Engineer: The target is a DUF2150 family protein from Halobacteriales.

Target sequence: MSTDESAEGDRELPEEFYSEERWNNWLTRLEDEDIDPENEDSARLLLNLQDDAAIAVAKIITAYRDDLLDEDEALDELEAFAAVVLDDVAIDDEDKAMLVDSVQMALHCVAASAEAFVVSGTPEEGTVAANIQAAVDAEADEEFDTAFNYCAQAGTLVIDGTDTDVSSIAADLEYGYVAEWVNGLDSLQDALSDPELVEEA

Starting minibinder sequence: PTLEENLLMLGIRYGGPWMIIIVKRELKKGATAEEVLELQERFLKENAPEETAKRFIKKIKEAYKEYLKENS

In silico complex, binder last:
């Protein structure tokens, strides 16, 4: 359904799945925070930002799967999401800029996974673990586009409802681009598997 | 690579941006390499699953020992 009216009156689509104002409010909170790696509240702020944004993608995908958005509408919403969260961020503090860049890498993979799912669904064969291992192998060969595509492909399986626990895989990865992309898939899996957090009022 | 560069690279490889921030700040305060390695060990024990932390700590210590061997 692509109209402003909900089918049942209680399943309305938001005007925006993720607004520029919402994103900027997070960035303002980060700019006001003294970043202390030994303070759990600092790490929680960055994770909450990432999870908050991943929930928006989960909502877009859910609306698509429920036929509230068609393919073109879902892709338009994902593009609008990406335009907000992947835009250049003007943060002078080097540490904060690095942390935001980390979040943006994770969200890039989340958006790409959702786009791939909408366009092509899931691969015929393969598991989340096999795709992530292929990404790690590609990264080791400096084939970064290939590595990213494997992570997005793993993301389509996450969207489809894999039993694989992404957090266990993420925790075991050496840091790098694949680790950041997989951290995004972890946030996406959490968002998709906890509808109470997505529907919280 | 310098000792500082080596310690920063170990931090990013096994702990990511949070660990590299801690390592940078402690090096600016004059921390020794041993103090940085102890910090990295503590960070991993507090922020990673037990078996992952043990594995990464072992890799950090082995990589640092190799660095010292090659730059002695």
């Amino acid at each position: 359904m692509s109209t402003d009216e909900s089918a049942e009156g209680d399943r309305e689509l938001p005007e925006e799945f993720y607004s520029e104002e919402r994103w900027n409010n997070w960035l303002t909170r980060l700019e006001d925070e003294d970043i202390d790696p030994e303070n759990e509240d600092s790490a929680r702020l960055l994770l909450n930002l990432q999870d908050d944004a991943a929930i928006a993608v989960a909502k877009i995908i859910t609306a698509y799967r429920d036929d509230l958005l068609d393919e073109d509408e879902a892709l338009d919403e994902l593009e609008a999401f990406a335009a907000v969260v992947l835009d250049d961020v003007a943060i002078d503090d080097e540490d904060k800029a690095m942390l935001v860049d980390s979040v943006q890498m994770a969200l890039h993979c989340v958006a790409a996974s959702a786009e791939a799912f909408v366009v092509s669904g899931t691969p015929e064969e393969g598991t989340v673990a096999a795709n992530i291992q292929a990404a790690v192998d590609a990264e080791a060969d400096e084939e970064f586009d290939t590595a990213f595509n494997y992570c997005a492909q793993a993301g389509t399986l996450v969207i489809d409802g894999t039993d694989t626990d992404v957090s266990s895989i993420a925790a075991d990865l050496e840091y790098g681009y694949v680790a950041e992309w997989v951290n995004g898939l972890d946030s996406l899996q959490d968002a998709l598997s906890d509808p109470e957090l997505v529907e919280e009022a | 690579p310098t000792l500082e560069e080596n310690l920063l690279m170990l931090g990013i490889r096994y702990g990511g941006p949070w660990m590299i921030i801690i390592v940078k700040r402690e090096l600016k305060k004059g921390a020794t390499a041993e103090e940085v390695l102890e910090l990295q060990e503590r960070f991993l024990k507090e922020n990673a699953p037990e078996e992952t932390a043990k594995r990464f700590i072992k890799k950090i210590k082995e990589a640092y020992k190799e660095y010292l061997k090659e730059n002695s």

Analyst: All structures and outcomes here are computed predictions, untested by experiment.

Engineer: What do P17A and W18E do in the binder's second helix?

Analyst: The pair is computed to be strongly unfavorable. Pro17 rests against the target's Met98, Leu99 and Tyr175, while Trp18 covers its Ile35, Pro37, Ser42, Ala43, Leu46 and Leu99. The mutant has no reliable placement, plausibly because it offers this largely nonpolar patch less surface and a charge.

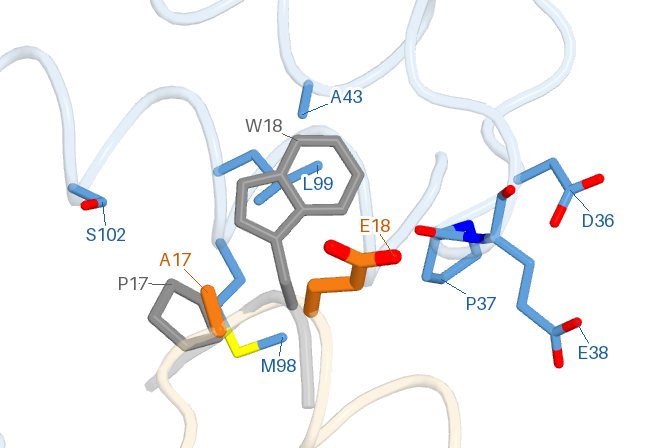
P17A and W18E overlaid on the earlier pose, with old side chains gray, new ones orange and target residues, including Pro37 and Leu99, blue. These views use one predicted model apiece and draw its polar contacts as dashes; the text counts only contacts that most of the models share.

Engineer: And G16K, in the loop before that helix, with P17M?

Analyst: Also strongly unfavorable against the start. Gly16 only grazes the target's Tyr175, and with both mutations the binding mode becomes uncertain. Glycine and proline may shape the turn into the helix, though their roles aren't separated here.

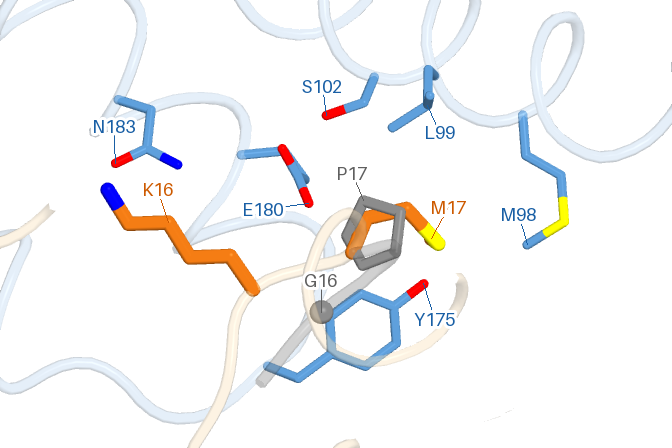
G16K and P17M near target Met98, Leu99 and Tyr175.

Engineer: What about R42H in the third helix?

Analyst: It is computed to be about neutral, so the start remains the running best. Arg42's salt bridge to target Glu38 goes, and histidine makes no lasting contact. Binder Arg55 also loses its hydrogen bond to the target's Asp172 backbone. Both interactions seem dispensable here.

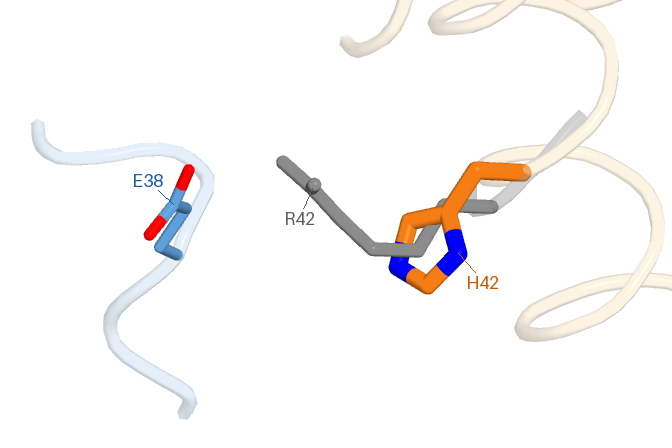
R42H beside target Glu38.

Engineer: How does T52K fare in the fourth helix?

Analyst: The prediction is strongly unfavorable. Thr52 hydrogen-bonds to target Asp172, whereas the lysine design finds no dependable pose. Lysine's charge complements aspartate, so the trouble may be its length.

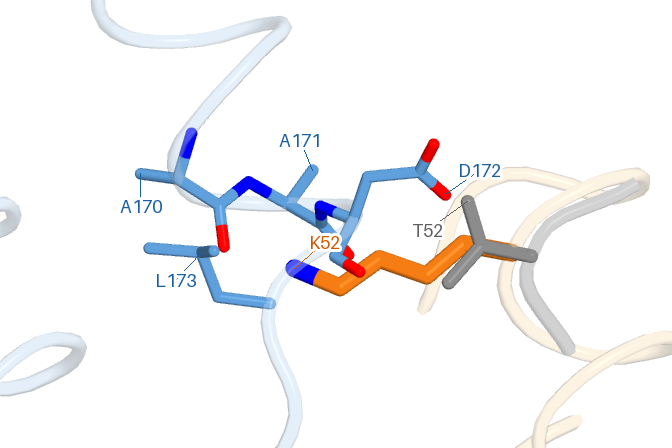
T52K overlaid on the earlier pose near target Ala171 and Asp172.

Engineer: What happens with I22A in the second helix?

Analyst: This is computed to be strongly favorable and becomes the running best. Ile22 lies against the target's Pro37 and Glu38, while alanine touches only Pro37. A smaller side chain may let the helix settle more comfortably against that loop.

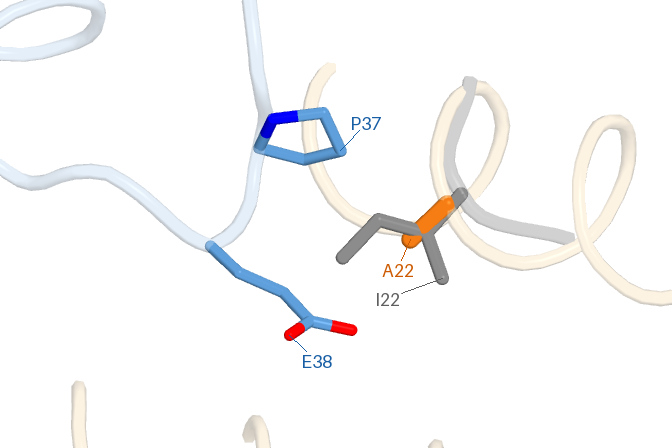
I22A beside target Pro37 and Glu38.

Engineer: With Ala22 carried forward, what about P17Y and W18I?

Analyst: Together they are strongly unfavorable. In the running best, Pro17 meets target Met98 and Tyr175, and Trp18 spans the patch around target Leu46. The new design can't be placed with confidence. Tyrosine may be too bulky, or isoleucine too small to replace an indole ring.

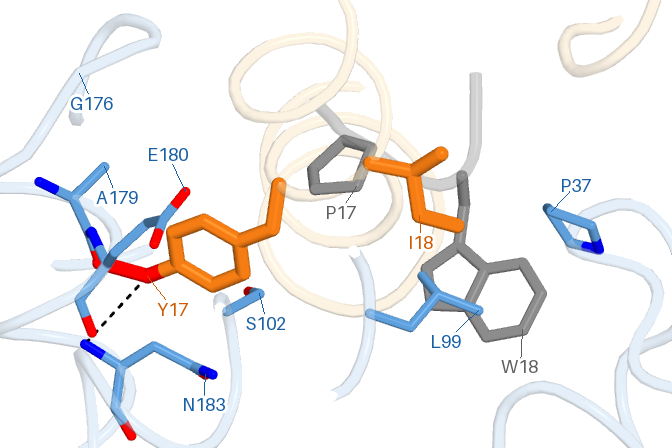
P17Y and W18I near target Pro37, Leu99 and Ser102.

Engineer: And I21V in the second helix, with P49I in the loop before the fourth?

Analyst: That design is computed to be highly unfavorable. Ile21 nestles among the target's Pro37, Asp95, Met98 and Leu99, and Pro49 touches its Ala171. No convincing pose remains. Valine could leave a gap, or losing proline could loosen the loop.

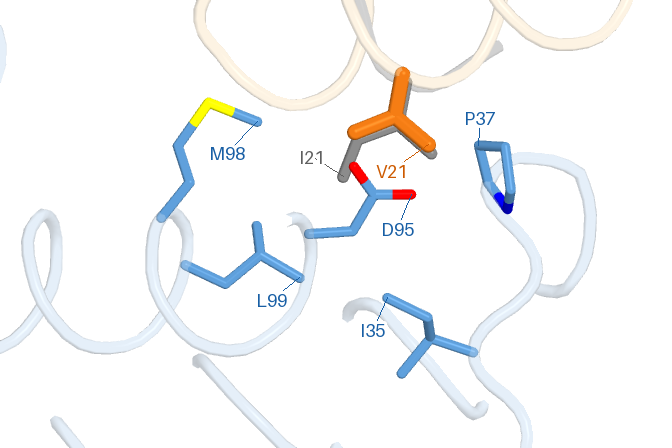
I21V overlaid on the earlier pose near target Pro37, Asp95 and Leu99.

Engineer: What comes of I20F and E46K, in the second and third helices?

Analyst: They are computed to be favorable, giving a new running best. Phe20 keeps isoleucine's contact with target Met98, and aromatic rings often suit methionine. Glu46 has no steady partner, but Lys46 hydrogen-bonds to the backbone of target Glu38. Binder Leu39 now touches Glu38 too, while binder Ile21 leaves Met98. Either mutation could account for the gain.

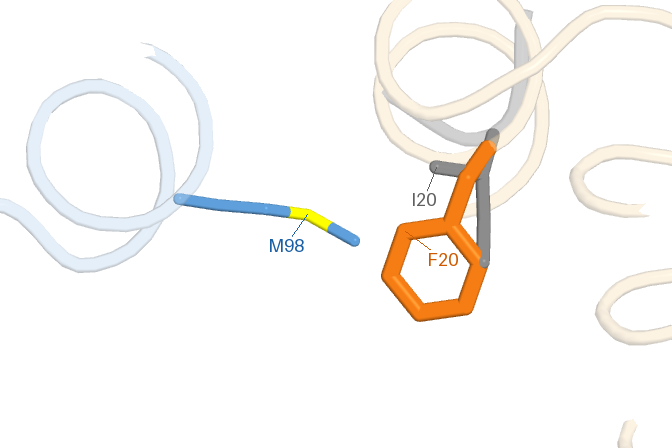
I20F beside target Met98.

Engineer: On that background, how do I21Y and T52D do?

Analyst: They come out strongly unfavorable. Ile21's packing against target Pro37, Asp95 and Leu99 and Thr52's bond to target Asp172 give way to an uncertain pose. Tyrosine may crowd its site, and aspartate may repel Asp172.

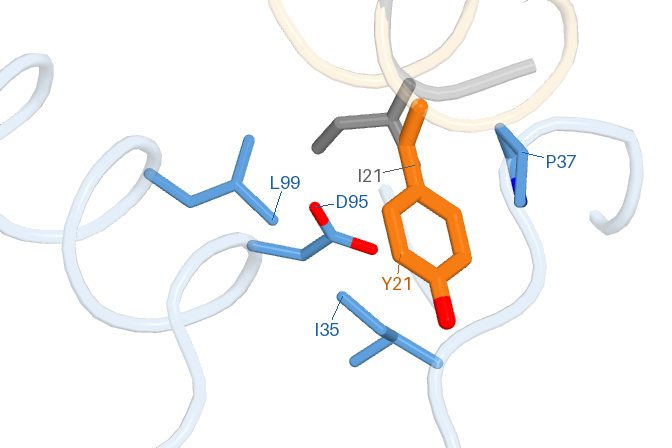
I21Y overlaid on the earlier pose near target Pro37, Asp95 and Leu99.

Engineer: What about A22Q with R25G, both in the second helix?

Analyst: The computed effect is very unfavorable. Ala22 sits on target Pro37, while Arg25 hydrogen-bonds to the target's Ile35 backbone and forms a salt bridge with its Asp95. The mutant lacks a trustworthy placement. Glycine cannot make those side-chain links and may weaken the helix, while glutamine may bring unwanted bulk.

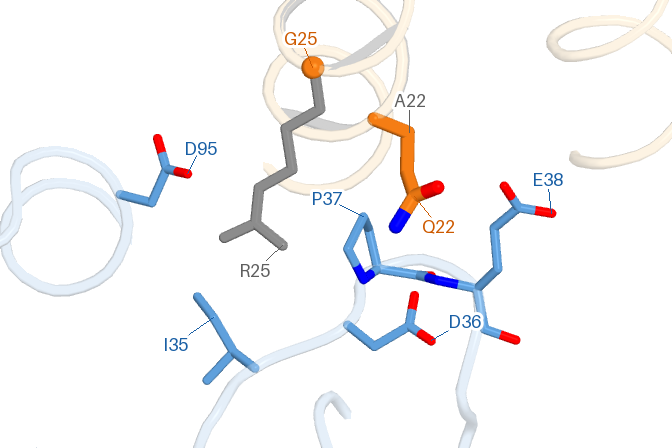
A22Q and R25G overlaid on the earlier pose near target Ile35, Pro37 and Asp95.

Engineer: And I12L in the first helix, with K46H?

Analyst: This pair is computed to be favorable, and both join the running best. Leu12 leans on target Tyr175 as isoleucine does. His46 gives up lysine's bond to the target's Glu38 backbone and only brushes its Glu40, and binder Pro17 loses a contact with target Leu99. The contacts don't explain the improvement.

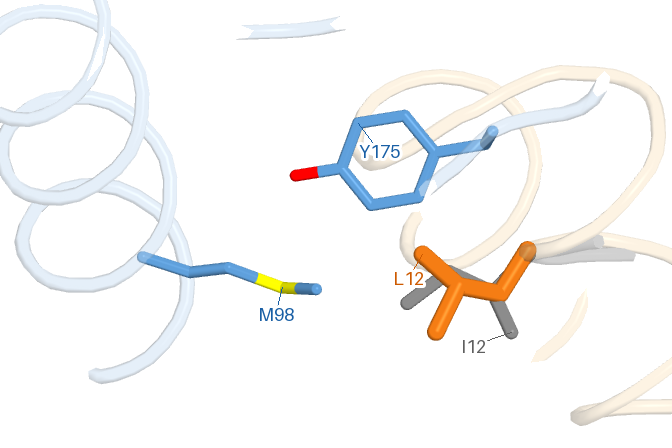
I12L near target Met98 and Tyr175.

Engineer: From there, what do W18E and the fourth-helix mutation R55K do?

Analyst: The result is strongly unfavorable. Glu18 merely skims the target's Pro37, Ala43, Leu46 and Leu99, where tryptophan packs. Lys55 keeps arginine's salt bridge to target Asp172 but loses the hydrogen bond to its backbone. Poorer nonpolar coverage is a plausible cause, though both mutations may contribute.

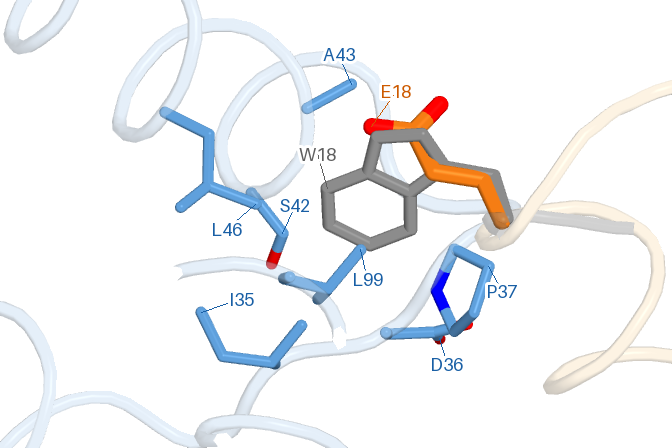
W18E near target Pro37, Ala43, Leu46 and Leu99.

Engineer: How about W18M with R25K?

Analyst: These are computed to be strongly unfavorable as well. Met18 retains much of tryptophan's patch but misses target Leu46. Lys25 still bonds to the target's Ile35 backbone and rests on its Pro37, but the salt bridge to its Asp95 is gone. Both replacements may lack reach.

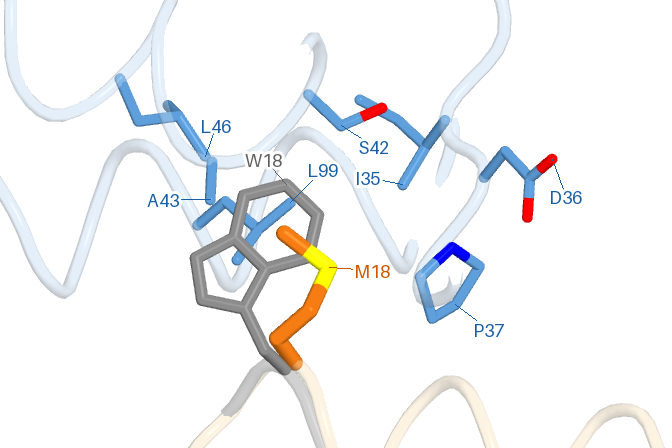
W18M near target Ile35, Pro37 and Leu46.

Engineer: What about R13H in the first helix, with T52R?

Analyst: Highly unfavorable, by the prediction. His13 preserves the backbone-to-backbone hydrogen bond with target Tyr175 and adds a bond to target Glu174. Arg52 trades threonine's hydrogen bond for a salt bridge with target Asp172, and packs against it and neighboring Ala171. However, binder Arg55 loses its bond to the Asp172 backbone, and binder Phe56 leaves target Leu173. The new contacts may come at the expense of the fourth helix's fit.

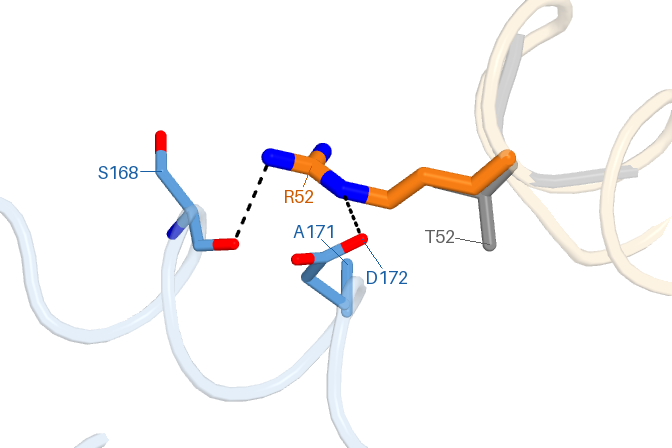
T52R near target Ser168, Ala171 and Asp172.

Engineer: And I21D with R25L?

Analyst: That combination is computed to be strongly unfavorable, with no clear pose. Aspartate puts a charge where Ile21 meets the target's Pro37, Leu99 and acidic Asp95. Leucine cannot reproduce Arg25's polar links to target Ile35 and Asp95. Either mismatch could be responsible.

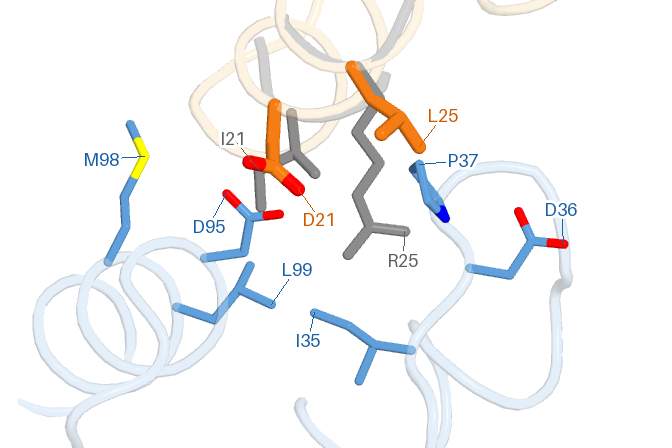
I21D and R25L overlaid on the earlier pose near target Ile35, Asp95 and Leu99.

Engineer: What does W18M do alone?

Analyst: It is computed to be unfavorable. Methionine keeps the target's Pro37, Ser42, Ala43 and Leu99 but again misses Leu46, suggesting that tryptophan's breadth matters. The penalty is smaller than with R25K included, which implies that R25K carries a cost of its own.

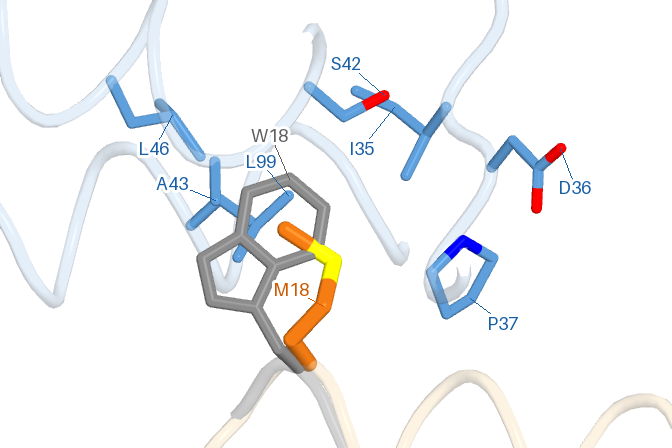
W18M near target Ser42, Ala43, Leu46 and Leu99.

Engineer: Which design is best overall?

Analyst: The one carrying I12L, I20F, I22A and E46H. It is computed to be far more favorable than the start, with a confidently predicted interface.

Its sequence: PTLEENLLMLGLRYGGPWMFIAVKRELKKGATAEEVLELQERFLKHNAPEETAKRFIKKIKEAYKEYLKENS

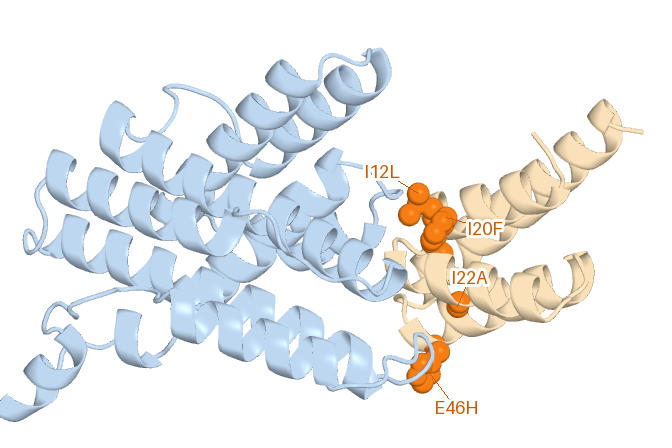
The final complex, with the target pale blue, the binder pale orange and side chains that differ from the start as orange spheres.

Engineer: So what does this target want from a binder?

Analyst: The predictions favor a second helix with a broad aromatic Trp18 reaching target Leu46, a nonpolar Ile21 against target Pro37 and Leu99, a small Ala22, and Arg25 linking target Ile35 and Asp95. They also favor keeping Gly16 and Pro17, with Phe20 on target Met98, Leu12 on target Tyr175 and His46 at the edge. Of these positions, only 18 and 22 are judged by single mutations.

In the modelled complex, the binder's Lys24, Arg55 and Lys59 pair with acidic target residues, yet position 52 does best with short, neutral threonine beside target Asp172. The predictions argue against charged residues at 52, smaller side chains at 18 and extra bulk at 22, and, less directly, against resizing or charging Ile21 or replacing Arg25.